Side-chain preferences of a minibinder against a Fis family transcriptional regulator

The target was a Fis family transcriptional regulator from Paraburkholderia.

Target sequence: MAKTIPFPQHKSTRARRNKAELLPMPRASAEDLALQVHLALASLRADGTQHDAQALLHAHVLAQSIAGAGYGALTPEQVRCADEAILACFARGGAEDDWRLDDAQFEAVKAIVSVYDHQLQSAPFWVLAEASERLERMRTGEARQPMRKRA

Starting binder sequence: MERLRRVLAEFARLLFELRPRTGRSIMVYAYRFLHDVEQIQESGEEPTDEQIRRLEQIAEDLEREHRRQ

This is the structural model for those sequences.
């Protein structure tokens, strides 16, 4: 099973942003990440796996964070529909090892993947990196504290 | 792997029951849980009692967070 390609390593979360981080990531890198997510989505129409569902959940969480930073637009309805689709996929996958999306679920998640694809192409790298770093901290159990420094 | 599959199914049903109150924190708990399950599956070994307990703790934390909302 192929691994998801991580965002490039960075060292400037709280330091001054250098000029390279104000630009989008290299086009080839953005295309690789987008391709992985599109392939995961396509796989969930037929023989998709838990790994594919995880890739979509990861993209969905990042897309919301990046949109919250002002890059790309997600309506509350789009977020809710994708939430429901991904949770339904998780529920069926967990119970039956059947991770497929039906037509309505596929369209709901496709809308999010489209926004995420655009975000990868156009958002400044530091925005993508910060969103990814925040999610990773939340995944490892550091989520009890806000992402921002305590006052 | 039967224990792992059962714990996964129970957590997935919990998330689905809570979906009317979904939000970013709920989806992050789902991400944590699913990631940890996948790591165990990729190891190819039966899950340890500690691994199962850790997964169950994520579910308990989610339920606690839900009651606060």
């Amino acid at each position: 099973m192929a691994k998801t390609i991580p965002f490039p390593q960075h060292k400037s979360t709280r330091a001054r942003r250098n000029k390279a981080e104000l630009l989008p990531m290299p086009r080839a890198s953005a295309e690789d990440l987008a391709l992985q997510v599109h392939l995961a989505l396509a796989s969930l129409r037929a023989d998709g796996t838990q790994h594919d569902a995880q890739a979509l959940l990861h993209a969905h969480v990042l897309a919301q964070s990046i949109a919250g930073a002002g890059y790309g637009a997600l309506t509350p309805e789009q977020v809710r529909c994708a939430d429901e689709a991904i949770l339904a996929c998780f529920a069926r996958g967990g119970a039956e090892d059947d991770w497929r999306l039906d037509d309505a679920q596929f369209e709901a998640v496709k809308a999010i993947v489209s926004v995420y694809d655009h975000q990868l192409q156009s958002a400044p790298f530091w925005v993508l990196a910060e969103a990814s770093e925040r999610l990773e901290r939340m995944r490892t159990g550091e989520a009890r504290q806000p992402m921002r420094k305590r006052a | 792997m039967e224990r792992l599959r059962r714990v996964l199914a129970e957590f997935a049903r919990l998330l689905f029951e809570l979906r009317p109150r979904t939000g970013r924190s709920i989806m992050v708990y789902a991400y944590r849980f699913l990631h940890d399950v996948e790591q165990i599956q990729e190891s190819g070994e039966e899950p340890t009692d500690e691994q199962i307990r850790r997964l169950e703790q994520i579910a308990e934390d989610l339920e606690r967070e839900h009651r606060r909302q």

All structures and binding effects described here were inferred by computation, and none was measured.

1. The first mutation, A12F, replaced an alanine in binder helix 1 that touched target F90 and A91. The variant ranked far higher than the starting design and became the current lead. The phenylalanine kept both contacts and also reached target L57 and L87, while the binder shifted and its R5 formed a hydrogen bond to the backbone of target G94. The ring probably filled a hydrophobic space that a methyl group had left open.

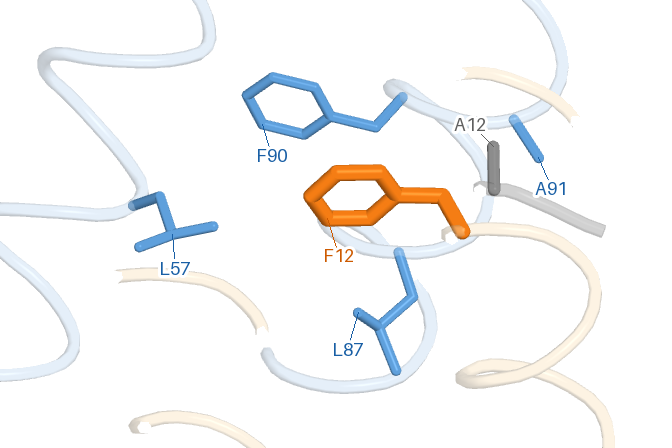
A12F is shown with the old side chain in gray, the new one in orange, and target L57, L87, F90 and A91 in blue. Each close-up shows one of several predicted models, with close polar atoms joined by dashes; only those that persist from model to model count as bonds in the text.

2. F12L exchanged that ring, which lay against target L57, L87, F90 and A91, for a branched aliphatic group. It was predicted to diminish binding greatly, so F12 stayed. The binder shifted, and leucine reached only F90 and A91, suggesting that hydrophobicity without the ring's size and shape was insufficient.

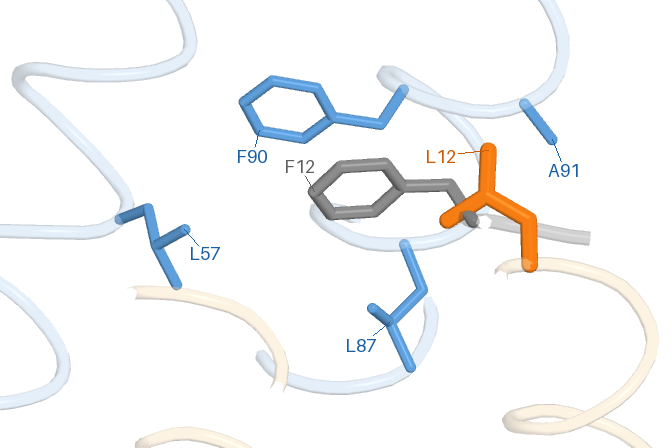
F12L is shown beside target L57, L87, F90 and A91.

3. In binder helix 2, V28M lengthened a side chain that rested on target M138. This design ranked far worse and was dropped. Methionine touched target V61 and L135 as well as M138, so the contacts alone did not explain the result: touching more of the target did not ensure a better prediction.

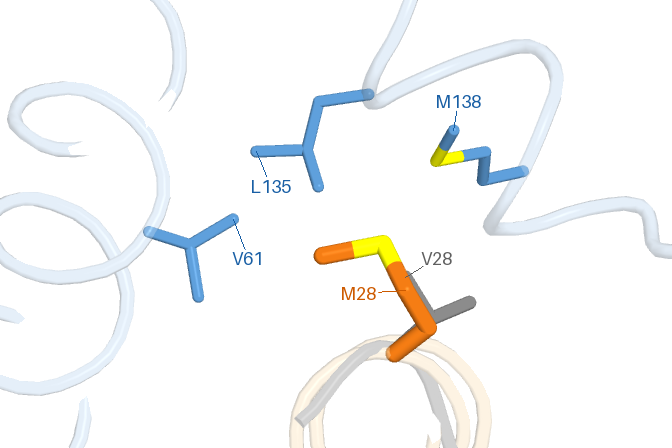
V28M is shown with target V61, L135 and M138.

4. L15A/V28D altered a helix 1 leucine next to target L87 and the valine next to target M138. The pair was predicted to improve binding, and both mutations entered the current lead. Each new residue kept its predecessor's partner, although a hydrogen bond from binder Y31 to target H58 was lost. The contacts offered no clear reason for the gain, and neither mutation could be credited separately.

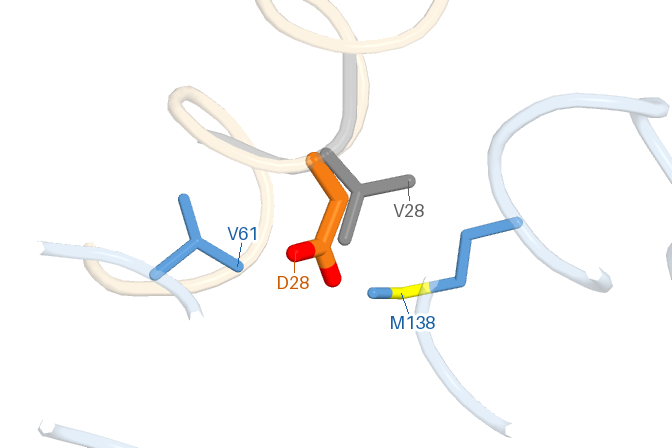
V28D is shown near target V61 and M138.

5. F12S put a small polar residue where phenylalanine met target L87, F90 and A91. The result was a much poorer predicted binder, and the current lead stood. The variant could not be placed reliably on the target, leaving its contacts unknown. Serine was presumably ill suited to covering this nonpolar patch.

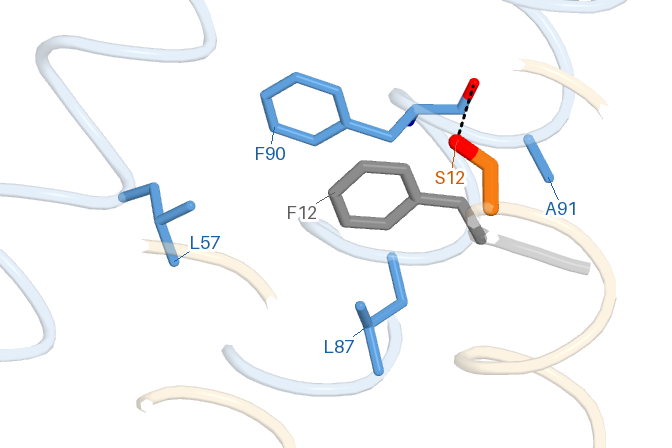
F12S is shown with target L57, L87, F90 and A91.

6. R32A trimmed a helix 2 arginine that lay along target M138 and G141. The ranking was essentially unchanged, and the mutation was not kept. Alanine touched target R139, and binder D28 gained a salt bridge with target R134. Either the arginine contributed little or the new contacts made up for its removal.

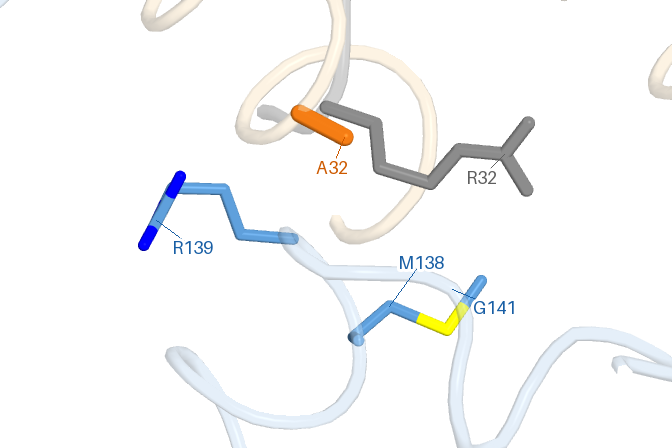
R32A is shown beside target M138, R139 and G141.

7. R19E reversed the charge of a helix 1 residue that formed a salt bridge with target E84 and leaned on target L87. It was predicted to impair binding severely, so R19 remained. Glutamate still touched L87, but lost the bridge and sat near target D83. Repulsion had probably replaced attraction at this acidic patch.

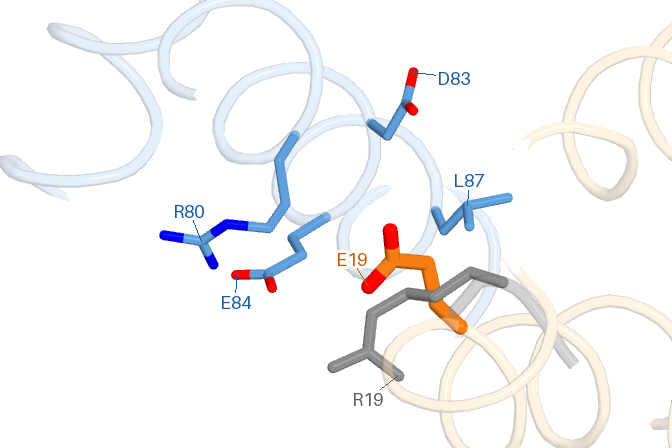
R19E is shown with target R80, D83, E84 and L87.

8. L8F/Q41G enlarged a helix 1 leucine touching target F90 and removed a helix 2 side chain that hydrogen-bonded to target Q50. The double mutant ranked lower and was set aside. Binder F8 reached target Q50, F90, G94 and W99, whereas G41 made no lasting contact. The missing hydrogen bond or glycine's tendency to loosen helices may have been responsible, but this step did not separate the mutations.

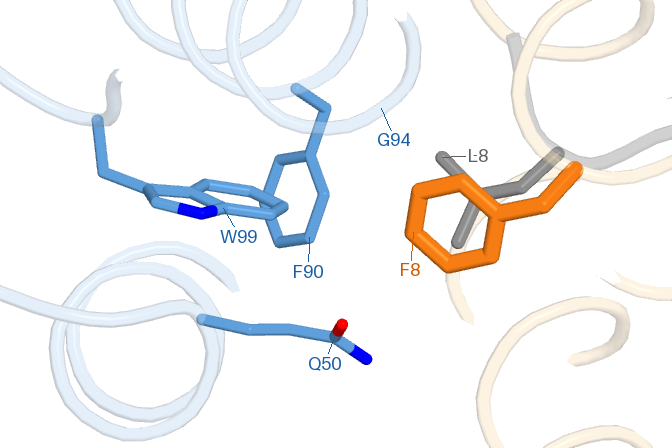
L8F is shown among target Q50, F90, G94 and W99.

9. F16L changed a helix 1 phenylalanine lying against target E84, L87 and A88. Leucine ranked better and was carried forward. It touched the same residues, so any advantage in fit was not evident from the contacts.

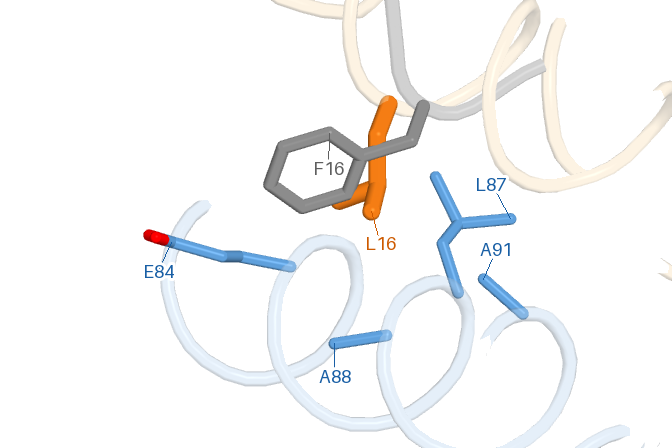
F16L is shown beside target E84, L87, A88 and A91.

10. F12A restored the starting alanine in place of the ring that contacted target L87, F90 and A91. This gave a poorer predicted binder than the current lead, which kept F12. Alanine no longer reached L87, and binder R19 came near the like charge of target R80. Reduced hydrophobic packing was again a likely cause.

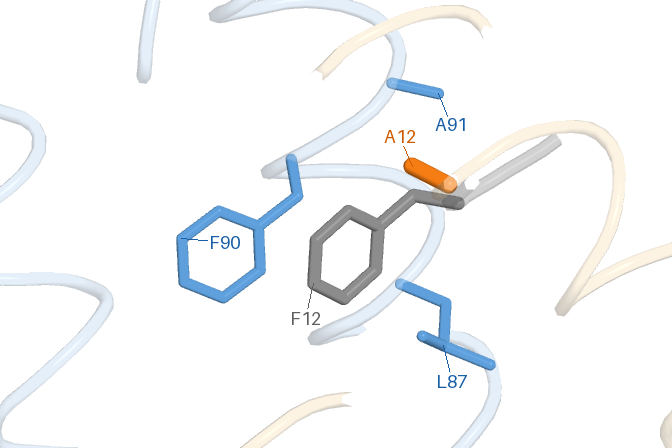
F12A is shown with target L87, F90 and A91.

11. P20R replaced a proline late in helix 1 that had no consistent target partner. The mutation was predicted to boost binding and joined the current lead. Binder R20 formed a salt bridge with target E84, while binder R19 moved its bridge from E84 to target D83. Binder I26 also gained contact with target L87. Giving each acid its own arginine plausibly explained the gain, and removing proline may also have helped the helix.

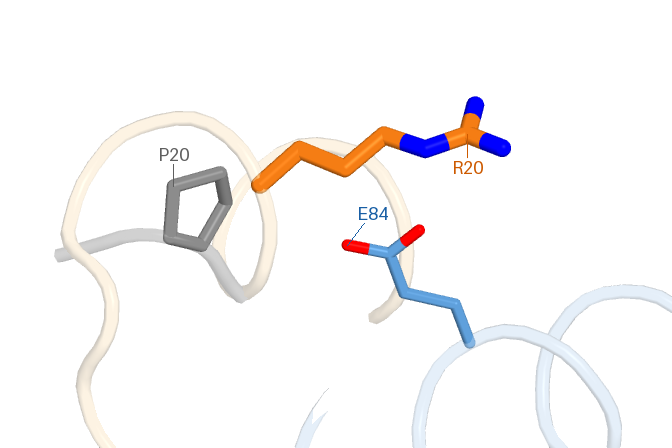
P20R is shown next to target E84.

12. L8F, this time alone, replaced the leucine beside target F90. It ranked about level with the current lead and was not adopted. The ring again added target Q50, G94 and W99 as neighbors, without evident benefit. This pointed to Q41G as the likelier liability in step 8, although the rest of the binder had changed since then.

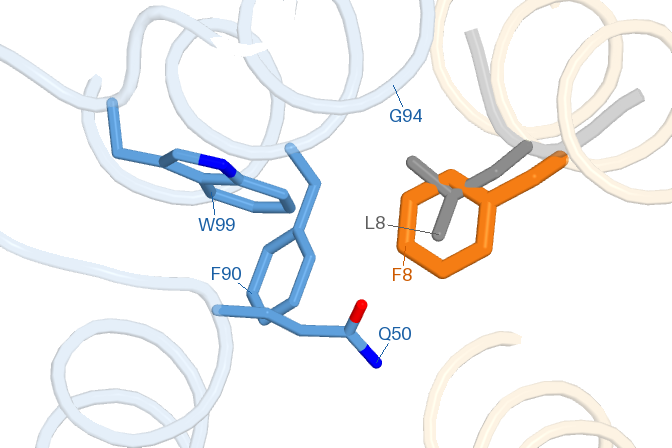
L8F is shown with target Q50, F90, G94 and W99.

13. L16Y introduced tyrosine where leucine touched target E84, L87 and A88. Predicted binding hardly changed, and L16 stayed. Tyrosine kept the same partners, so the result of step 9 was unlikely to reflect a general intolerance of aromatic rings here.

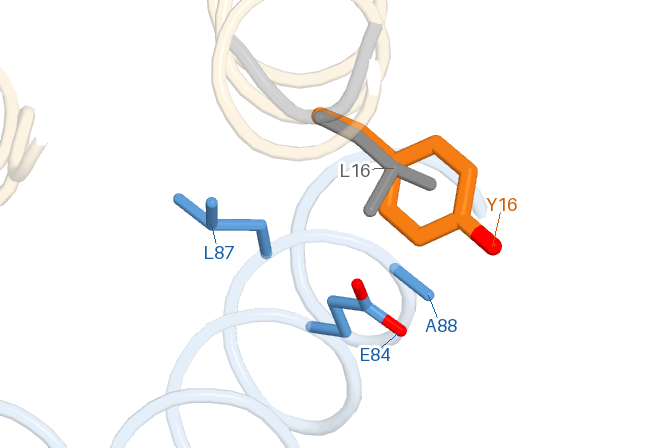
L16Y is shown beside target E84, L87 and A88.

14. S25G removed the side chain of a serine in the binder's loop that made no stable contact with the target. The variant ranked about the same and was not retained. Glycine found no partner either, consistent with a position that contributed little to the interface.

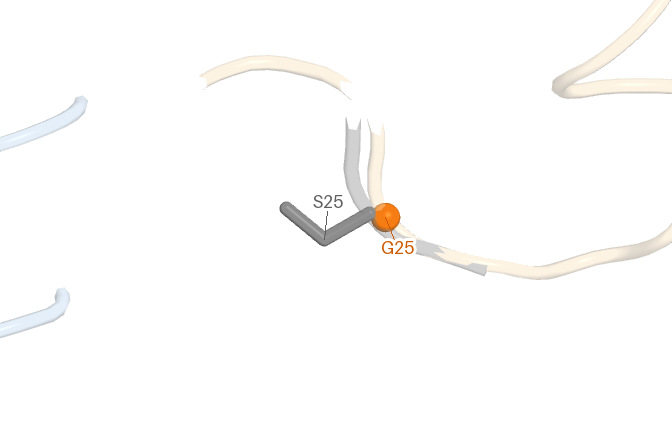
S25G is shown with no target residue near enough to be drawn.

15. F12M substituted a flexible chain for the ring that sat against target L87, F90 and A91. It ranked far lower, leaving the current lead in place. Methionine touched the same residues, but binder L8 lost contact with F90 and binder R19 with L87. Reach alone seemed insufficient; a flat, rigid ring may have filled the site better and supported the neighboring contacts.

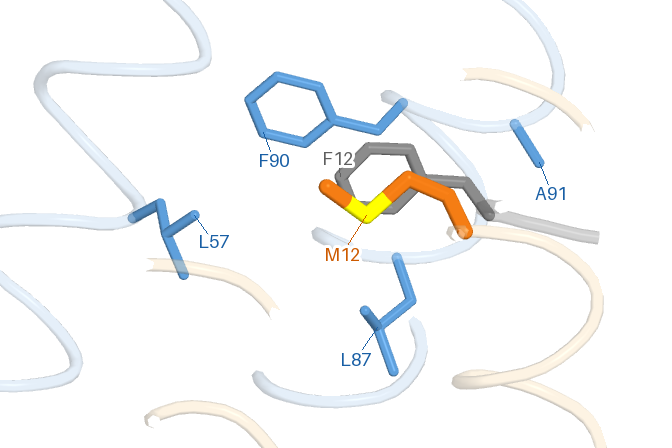
F12M is shown among target L57, L87, F90 and A91.

16. F12A, now in the design carrying R20, again removed the ring from target L87, F90 and A91. It was predicted to diminish binding sharply and was rejected. Alanine held only F90 and A91, while binder R19, M27 and L34 lost contact with target L87, L57 and Q54, respectively. A new salt bridge between binder R5 and target D97 apparently could not offset the lost packing.

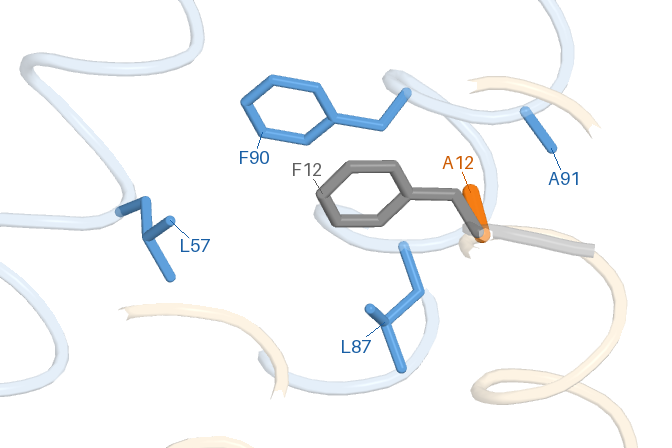
F12A is shown beside target L57, L87, F90 and A91.

The best design overall came from step 11 and carried A12F/L15A/F16L/P20R/V28D. It ranked far higher than the starting design, and its interface was predicted with confidence.

Final binder sequence: MERLRRVLAEFFRLALELRRRTGRSIMDYAYRFLHDVEQIQESGEEPTDEQIRRLEQIAEDLEREHRRQ

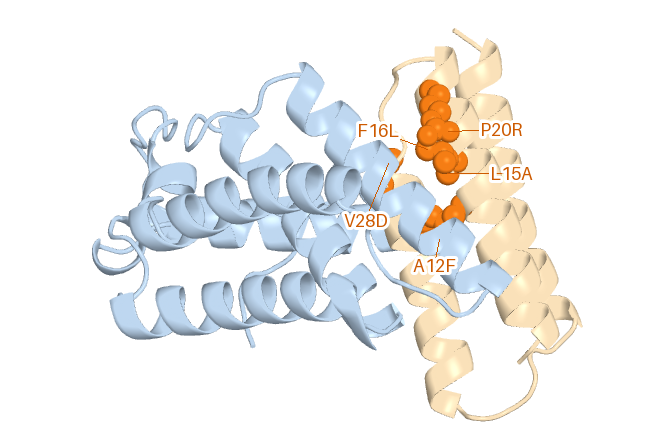
The whole final complex is shown with the target in pale blue, the binder in pale orange, and side chains that differ from the start as orange spheres.

Against this target, the predictions most clearly favored phenylalanine at binder position 12, over target L87, F90 and A91. They also favored arginines at binder positions 19 and 20, facing target D83 and E84. At position 16, leucine ranked above phenylalanine and about level with tyrosine, while A15 and D28 were supported only as a pair.

In helix 2, binder M27, Y31 and L34 supplied hydrophobic packing around target L57, and binder H35 hydrogen-bonded to target R139, though none of these was varied. Binder Q41 seemed worth keeping for its hydrogen bond to target Q50. Positions 8, 25 and 32 tolerated the single mutations tried. The predictions disfavored alanine, serine, leucine or methionine at position 12, glutamate at 19, methionine at 28 and, less certainly, glycine at 41.